Mutational analysis of a nanobody designed against a bacterial dienelactone hydrolase

Target, a bacterial dienelactone hydrolase: MLRTTILAILFVAHSLTLSAEWITEQVPYQLNGTQFEGQLIYQASKQSLPAILMVPNWMGPTENATQKAKMIAQKGFAVFIADMYGIDIRPQNTQESAAAAGSVRADRPLMRARAQKAVDVLHQLADKHPINPDKTLSIGFCFGGGTVLELARSGTDSVQGVISFHGNLDTPNPSDAEQIKVPVLVLHGADDPYVPKAQIDDFFAEMQGAQVDFQFIAFGGAVHSFTNPEAQSEGARYHERSAKRSFAIMDDFAAEVLDL

Starting nanobody (VHH): EVKLVESGGGLVQPGGSLRLSCAASGSSFRLVLMGWYRQTPGKQRDLVADIADSGNTNYGDSVKGRFTISRDNTKNTVYLQMNSLKPEDTAVYYCYGYNMSGELYWGQGTQVTVSS

The two are predicted to dock like this:
């Protein structure tokens, strides 16, 4: 009788470890008459999860973005993929991506408002999902990296930190760095041909002049899009070692700023 | 500031060839997309061809098979080889490009005239 009970407990324990469930939900929302669709991704949890707003590269909320969000969510985060363009704009090539990203970047108040709205939607999802809105990080890749820096420059305190991966650093309004209330982490490909040295120098002057709590880490041998396994061009290319290091650094940053 | 400077335009007979060049100057950073539009008087600009830093190309239907676009990333320069030229190819050819921020740049244009 006791021997059979022990075997049943061990078998049940093995079954429970194999039954982790993915939750994936498309989340419609609107801002100023424009319709958006984000995506919430996490693994089922009995405890409240820390949250990540993820702003994708200039292709927008694609399957590639979903796969990246799943990799991050496996670390124990609820990940919300922002839609920076609205549901009617889904770039299919480089020209359309450049035009969509450029349109948003040309209107920095709109860019900031859309990023903030995505944070607000993520926090509202805590009503129905195991999400802790008080433990929120915003991260972004390429165009999304510049987006989360603009979110920080807006003076928001709705997130506890921002991380830019291989993103644009520049802003037309560098004095807005005085509004930054949260730690800033930049994970940069040292050989990125799209981010000139002058832009990096200007970013340092901006951050230092406003006494921002910032870290800047450059990965030797990495170019743009070093975290994207599908990137294969000369100037935008996956670099496995730098990608792994950048996500490990993200984990340490998240543990600190979210008190995990 | 980025400037796009075209060269290689001119007068050519039908069936002839021309090679256009466009160099980006005034910055050390790379344009992610470079290419050409053309415009005839009283008409909208039409895409001729473009090429991404990756080497991916796009051609307008009327030039496909006759024109070849290429780029030299180290010189920030794009080339358009125009073969089997027709009178319908007569236009002002504008170089254009995007940077990784999505900022759009235009050249001043170069005249191509195909006339017997």
């Amino acid at each position: 009788m006791l021997r059979t009970t022990i075997l049943a407990i061990l078998f049940v324990a093995h079954s429970l470890t194999l039954s982790a469930e993915w939750i994936t939900e498309q989340v419609p929302y609107q801002l100023n008459g424009t319709q958006f669709e984000g995506q919430l991704i996490y693994q089922a949890s009995k405890q409240s999860l820390p949250a990540i707003l993820m702003v994708p590269n200039w292709m927008g909320p694609t399957e590639n973005a979903t796969q990246k969000a799943k990799m991050i969510a496996q670390k124990g985060f609820a990940v919300f993929i922002a839609d920076m363009y609205g549901i009617d704009i889904r770039p299919q090539n480089t020209q359309e991506s450049a035009a969509a990203a450029g349109s948003v970047r040309a209107d920095r108040p709109l860019m900031r408002a859309r990023a903030q709205k995505a944070v607000d939607v993520l926090h509202q999802l805590a009503d129905k999902h195991p999400i802790n809105p008080d433990k929120t990080l915003s991260i972004g890749f390429c165009f999304g990296g510049g987006t989360v820096l603009e979110l920080a420059r807006s003076g928001t305190d709705s997130v506890q930190g921002v991380i830019s991966f291989h993103g644009n650093l520049d802003t037309p309004n560098p004095s807005d760095a005085e509004q930054i209330k949260v730690p800033v982490l930049v994970l940069h490909g040292a050989d990125d041909p799209y981010v000139p040295k002058a832009q990096i120098d200007d970013f340092f002057a901006e951050m230092q002049g406003a006494q921002v709590d910032f870290q800047f880490i450059a990965f030797g041998g990495a170019v743009h899009s070093f975290t994207n396994p599908e990137a294969q061009s000369e100037g935008a290319r996956y670099h496995e070692r730098s990608a792994k290091r950048s996500f490990a650094i993200m984990d340490d940053f998240a543990a600190e700023v979210l008190d995990l | 500031e980025v400037k796009l400077v075209e060269s290689g335009g001119g007068l050519v007979q039908p069936g002839g060839s021309l090679r256009l060049s466009c160099a980006a100057s005034g910055s050390s950073f790379r344009l992610v997309l470079m290419g050409w539009y053309r415009q005839t008087p009283g008409k909208q600009r039409d895409l001729v061809a473009d090429i991404a830093d990756s080497g991916n190309t796009n051609y307008g239907d009327s030039v496909k098979g006759r024109f070849t676009i290429s780029r030299d990333n180290t010189k920030n320069t794009v080339y358009l080889q125009m073969n089997s030229l027709k009178p319908e190819d007569t236009a002002v050819y504008y170089c254009y490009g995007y940077n990784m921020s999505g900022e759009l740049y235009w050249g001043q244009g170069t005249q191509v005239t195909v006339s017997s």

The site combined a helical surface of the target (Thr94, Gln95, Ala98 and Arg105) with loops bearing Trp58, Cys142, Pro193, Tyr194, Pro196 and His224. The nanobody initially set CDR1 against the Pro193 to Pro196 loop, Trp58 and Thr94, while CDR3 reached Ala98, Arg105 and the region around Cys142. Both chains are numbered sequentially, without an antibody numbering scheme, and all mutations were in the binder. The structures and binding effects are model predictions, and experiments might show otherwise. Each trial was compared with the working design, the best sequence up to that point.

In trial 1, Tyr98Ile + Ser101Asn was a large loss for predicted binding. Ile98 still lay against target Ala98. Asn101 kept the serine's hydrogen bonds to target Arg105, added one to Asp170 and touched Asn168. Elsewhere, new contacts formed with target Thr94 and Gln95, while others with Glu234 and Cys142 disappeared. These exchanges did not explain so large a drop, and the starting sequence was retained.

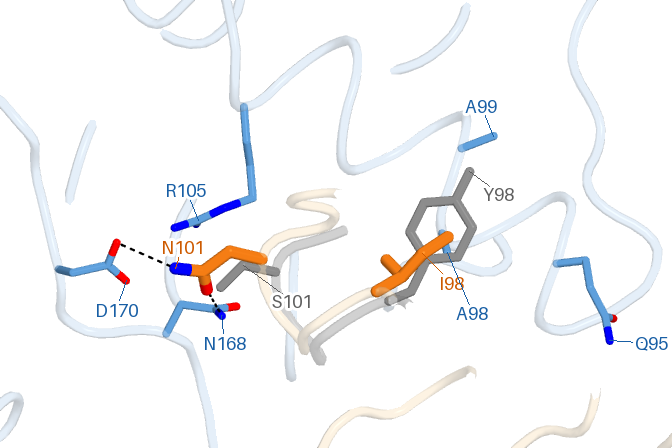
Ser101Asn and Tyr98Ile near target Ala98, Arg105, Asn168 and Asp170, with old side chains gray, new ones orange and target residues blue. Here and below, any dashes link polar atoms that lie close in one sampled model; the discussion ignores those that don't recur across predictions.

Trial 2, Leu31Phe + Ser101Phe, improved predicted binding relative to the working design. In CDR1, Leu31 had only grazed target Tyr194, and Phe31 found no stable partner. In CDR3, Phe101 gave up the serine's hydrogen bonds to Arg105 and settled into a target pocket lined by Cys142, Gly167, Asn168, Tyr194, Val195 and His224. Burying a nonpolar ring there was a plausible source of the gain, although neither mutation was tested alone. Binder Glu103 also formed a salt bridge with Arg105, and binder Asp50 and Ala52 engaged target Gln95 and Thr94. Both mutations were carried forward.

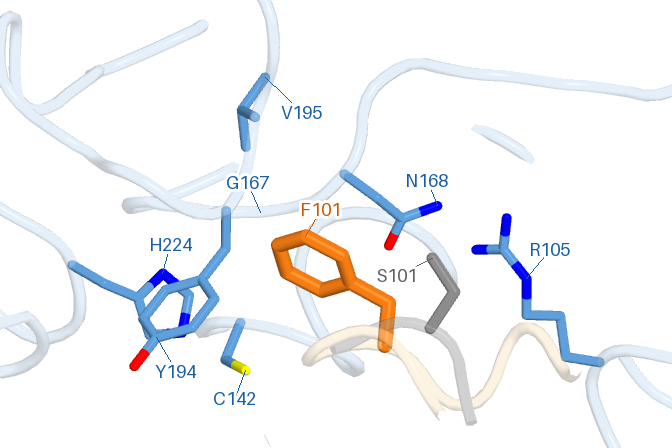
Ser101Phe with target Arg105, Cys142, Gly167, Asn168, Tyr194, Val195 and His224.

In trial 3, the Asn58Glu + Tyr98Phe change decreased the binder's predicted affinity. Glu58 in CDR2 only brushed target Gln95, as the asparagine had, and Phe98 preserved the packing against target Ala98. The pair added a negative charge and removed a hydroxyl, but the contacts offered no explanation for the decline. It was not kept.

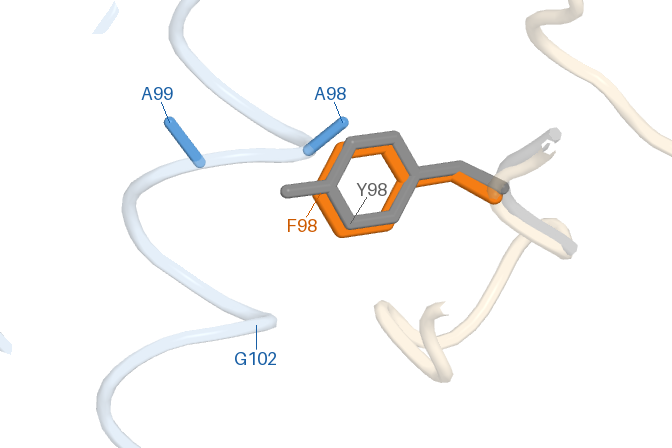
Tyr98Phe beside target Ala98, Ala99 and Gly102.

Ser27Thr + Gly102Lys, in trial 4, greatly weakened predicted affinity. The variant could not be placed reliably on the target, so its contacts were unknown. Ser27 in CDR1 had lacked a steady partner, whereas binder Gly102 had lain close to target Trp58, Ala98, Ala101, Gly102 and Arg105. A long, positively charged lysine may have been hard to fit in that narrow space near an arginine. The working design stood.

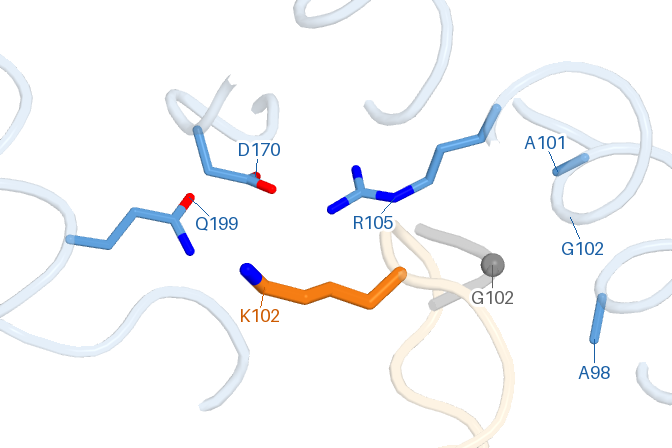
Gly102Lys, with the variant laid onto the earlier design's pose, near target Ala98, Ala101, Gly102 and Arg105.

In trial 5, Met100Pro + Gly102Ala was a gain for modelled binding. Pro100 kept the methionine's packing against target Tyr194 and His224 but lost Trp58. Ala102 turned the glycine's glancing contacts into packing against target Trp58 and Ala101, consistent with a gap suited to a methyl group. Both substitutions also restrict backbone motion and may have stiffened CDR3. The gain came despite lost hydrogen bonds from binder Arg30 to target Pro193 and from binder Asp53 to Tyr194. The pair entered the working design.

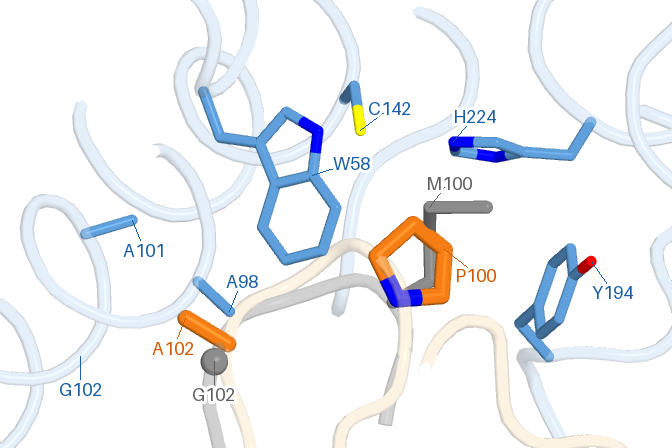
Met100Pro and Gly102Ala with target Trp58, Ala101, Cys142, Tyr194 and His224.

Trial 6, Tyr98Gln + Phe101Ile, left predicted binding far below that of the working design and gave no dependable binding geometry. Tyr98 had covered target Ala98, and Phe101 had filled the pocket while its backbone hydrogen bonded to Arg105. Polar glutamine may have been a poor partner for the alanine, and the shorter, branched isoleucine may have underfilled the pocket. Their effects could not be separated, and both were discarded.

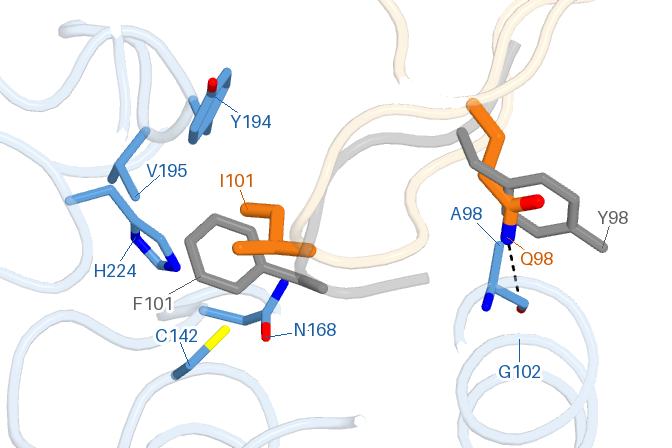
Phe101Ile and Tyr98Gln with target Ala98, Cys142, Asn168, Tyr194, Val195 and His224.

In trial 7, the Phe101Tyr + Ala102Thr change sharply decreased computed affinity, again leaving the binder's placement uncertain. Both mutations added bulk and a hydroxyl at closely packed positions, one in the target's Cys142 pocket and the other against its Trp58 and Ala101. Crowding, or burial of a hydroxyl without a partner, could have accounted for the result. Neither was retained.

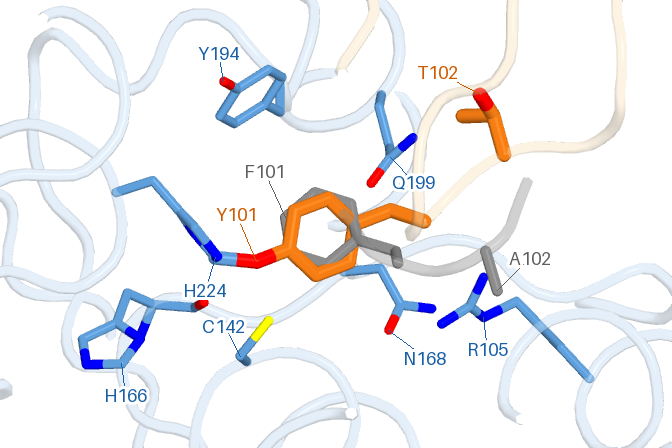
Phe101Tyr and Ala102Thr with target Arg105, Cys142, His166, Asn168, Tyr194, Gln199 and His224.

Arg30His + Asp50Tyr, in trial 8, greatly weakened predicted affinity. Arg30 had packed against target Pro193 and Tyr194 and formed a salt bridge with Glu234, whereas the shorter His30 made only a backbone hydrogen bond to Tyr194. In CDR2, Tyr50 still touched target Gln95 but lacked the aspartate's hydrogen bond. These losses apparently outweighed new contacts elsewhere with target Thr94, Ala98 and Ser233, and the pair was dropped.

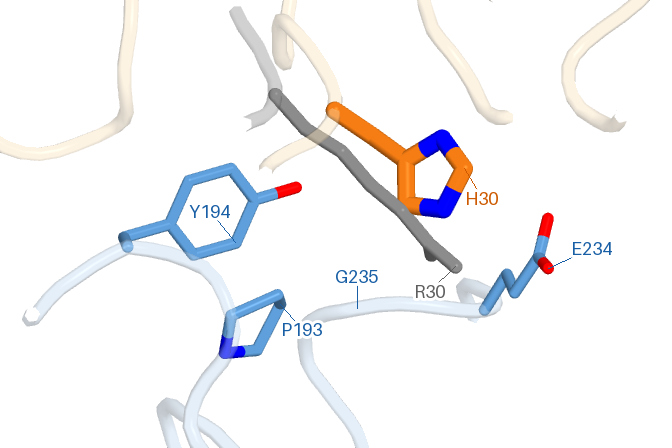
Arg30His with target Pro193, Tyr194 and Glu234.

In trial 9, Phe29Tyr + Val32Ile made little difference to predicted binding. Tyr29 rested on target Tyr194 and Pro196 just as the phenylalanine had. Ile32 kept the valine's contact with target Trp58 and exchanged Tyr194 for Thr94. This part of CDR1 seemed to tolerate slightly larger side chains, but the working design was not changed.

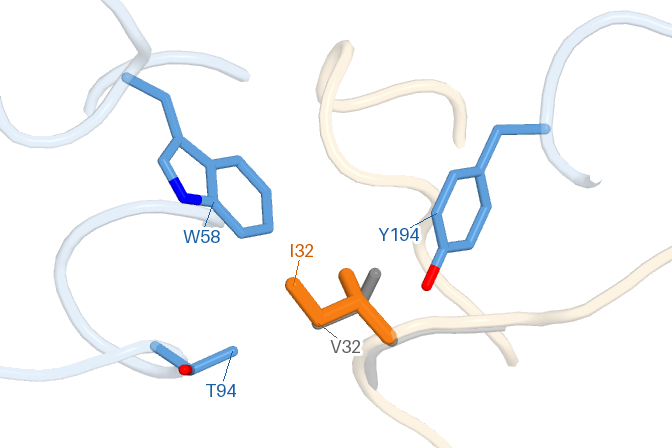
Val32Ile with target Trp58, Thr94 and Tyr194.

Trial 10, Asp50Lys + Glu103Phe, lowered predicted binding severely relative to the working design, and no convincing complex was obtained. Asp50 had hydrogen bonded to target Gln95, while Glu103 had paired with Arg105, albeit close to the like-charged target Asp170. Reversing the first charge and removing the second may have disrupted both attachments. The mutations were not adopted.

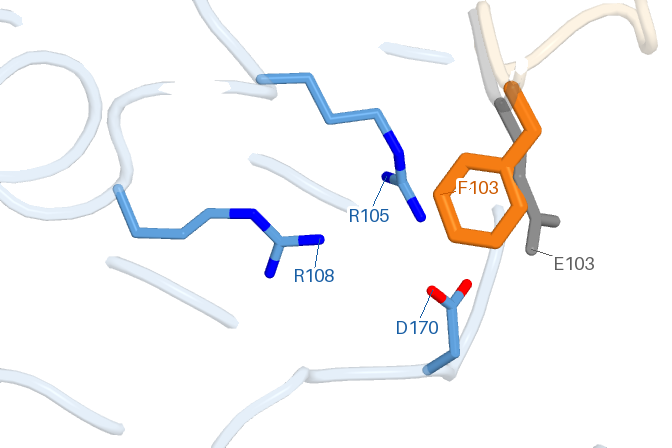
Glu103Phe near target Arg105, Arg108 and Asp170.

In trial 11, the Val32Ser + Thr57Leu change did not appreciably alter predicted affinity. Ser32 maintained contact with target Trp58 but lost Tyr194, and Leu57 in CDR2 remained as marginal to Gln95 as the threonine had been. A new hydrogen bond from binder Asn56 to Gln95 may have offset the lost packing. The working design again stood.

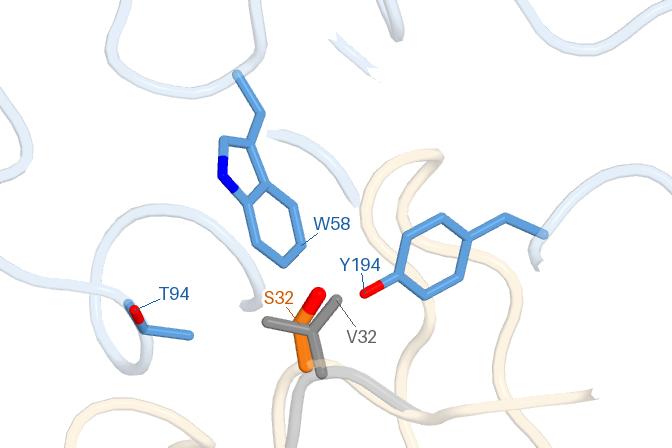
Val32Ser with target Trp58, Thr94 and Tyr194.

Asn58Glu + Asn99Thr, in trial 12, improved predicted affinity. Direct contacts hardly changed: Glu58 lay against target Gln95 like the asparagine before it, and binder position 99 still only skimmed Trp58 and Tyr194. Elsewhere, binder Arg30 regained its backbone hydrogen bond to Pro193 and Pro100 reached Cys142, while Arg105 lost its hydrogen bond to Phe101 and its salt bridge to Glu103. A small reseating of the loops may have been responsible. Asn58Glu had accompanied a loss in trial 3, but with another partner and background, so the credit could not be assigned. Both mutations were carried forward.

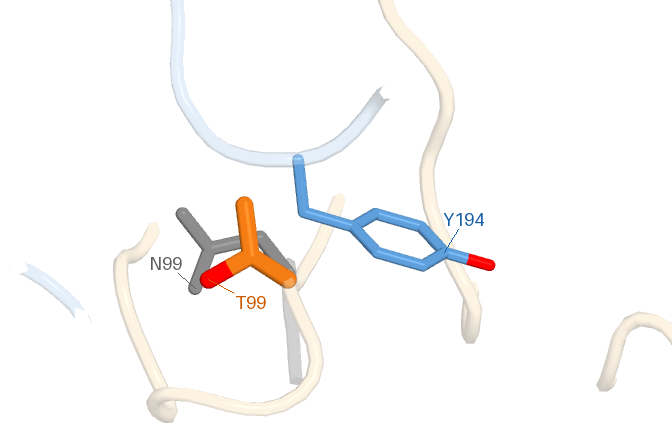
Asn99Thr beside target Tyr194.

In trial 13, Asn56His + Glu103Tyr was a loss for modelled binding. His56 in CDR2 kept the backbone hydrogen bond to target Gln95 and added packing against Asn93. Tyr103 stayed against Arg105, touched Asn168, replaced the charge repulsion with Asp170 by a hydrogen bond and formed another with Gln199. However, binder Phe29 slid from Pro196 to Pro193, and Arg30 lost its hold on Pro193. The local gains may have come at the cost of displacing CDR1, and the pair was set aside.

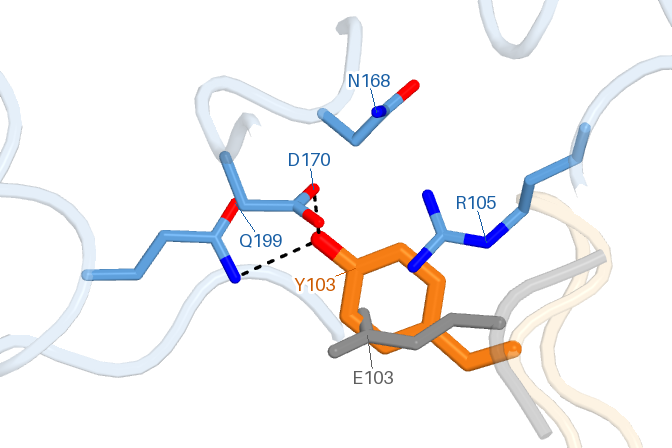
Glu103Tyr with target Arg105, Asn168, Asp170 and Gln199.

Trial 14, Phe29Arg + Leu33Asp, left predicted binding much weaker than in the working design. Arg29 abandoned the phenylalanine's seat on target Tyr194 and Pro196 for a salt bridge with Glu234. Asp33 exchanged the leucine's packing against Gln95 for a hydrogen bond to Thr94. Binder Arg30 shifted from Pro193 to Pro196, and Ala52 left Thr94. The new polar interactions were probably poor compensation for the lost nonpolar packing, and neither mutation was kept.

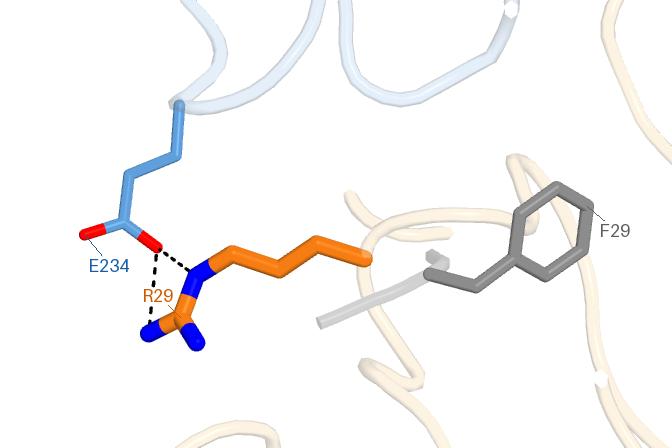
Phe29Arg near target Glu234, with the old binder laid onto the new pose.

The best design was that of trial 12, carrying Leu31Phe + Asn58Glu + Asn99Thr + Met100Pro + Ser101Phe + Gly102Ala. Its interface was modelled with confidence, and its predicted binding was far better than that of the starting nanobody.

Final sequence: EVKLVESGGGLVQPGGSLRLSCAASGSSFRFVLMGWYRQTPGKQRDLVADIADSGNTEYGDSVKGRFTISRDNTKNTVYLQMNSLKPEDTAVYYCYGYTPFAELYWGQGTQVTVSS

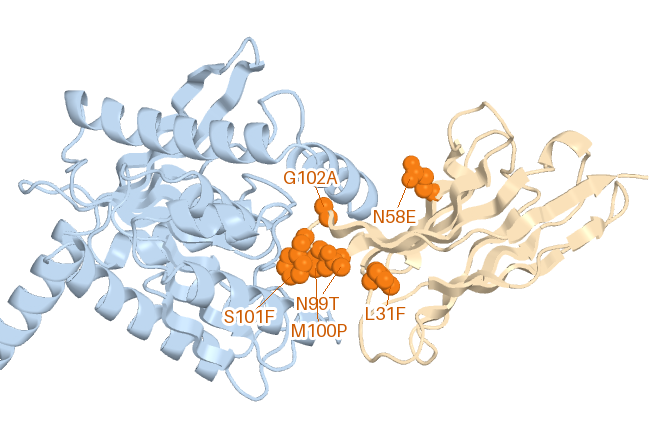
The whole final complex, with the target pale blue, the binder pale orange and side chains that differ from the start shown as orange spheres.

Overall, the predictions favored a compact, nonpolar CDR3 tip: proline at 100 against target Tyr194 and His224, phenylalanine at 101 in the Cys142 pocket, and alanine at 102 against target Trp58 and Ala101. They also favored an aromatic residue at binder position 29 over target Tyr194 and Pro196, with Arg30 holding Pro193. Along the target's helical surface, the preferred binder residues were Tyr98 against Ala98, Leu33 and Asp50 against Gln95, and Glu103 beside Arg105. Binder position 32 accepted valine, isoleucine or serine. Because mutations came in pairs, all single-position preferences remained inferences. The predictions argued against isoleucine or tyrosine at 101, anything larger than alanine at 102, and charged replacements for Phe29 and Leu33. Extra hydrogen bonds did not by themselves improve predicted binding, notably when CDR1 lost its seat on the target's Pro193 to Pro196 loop.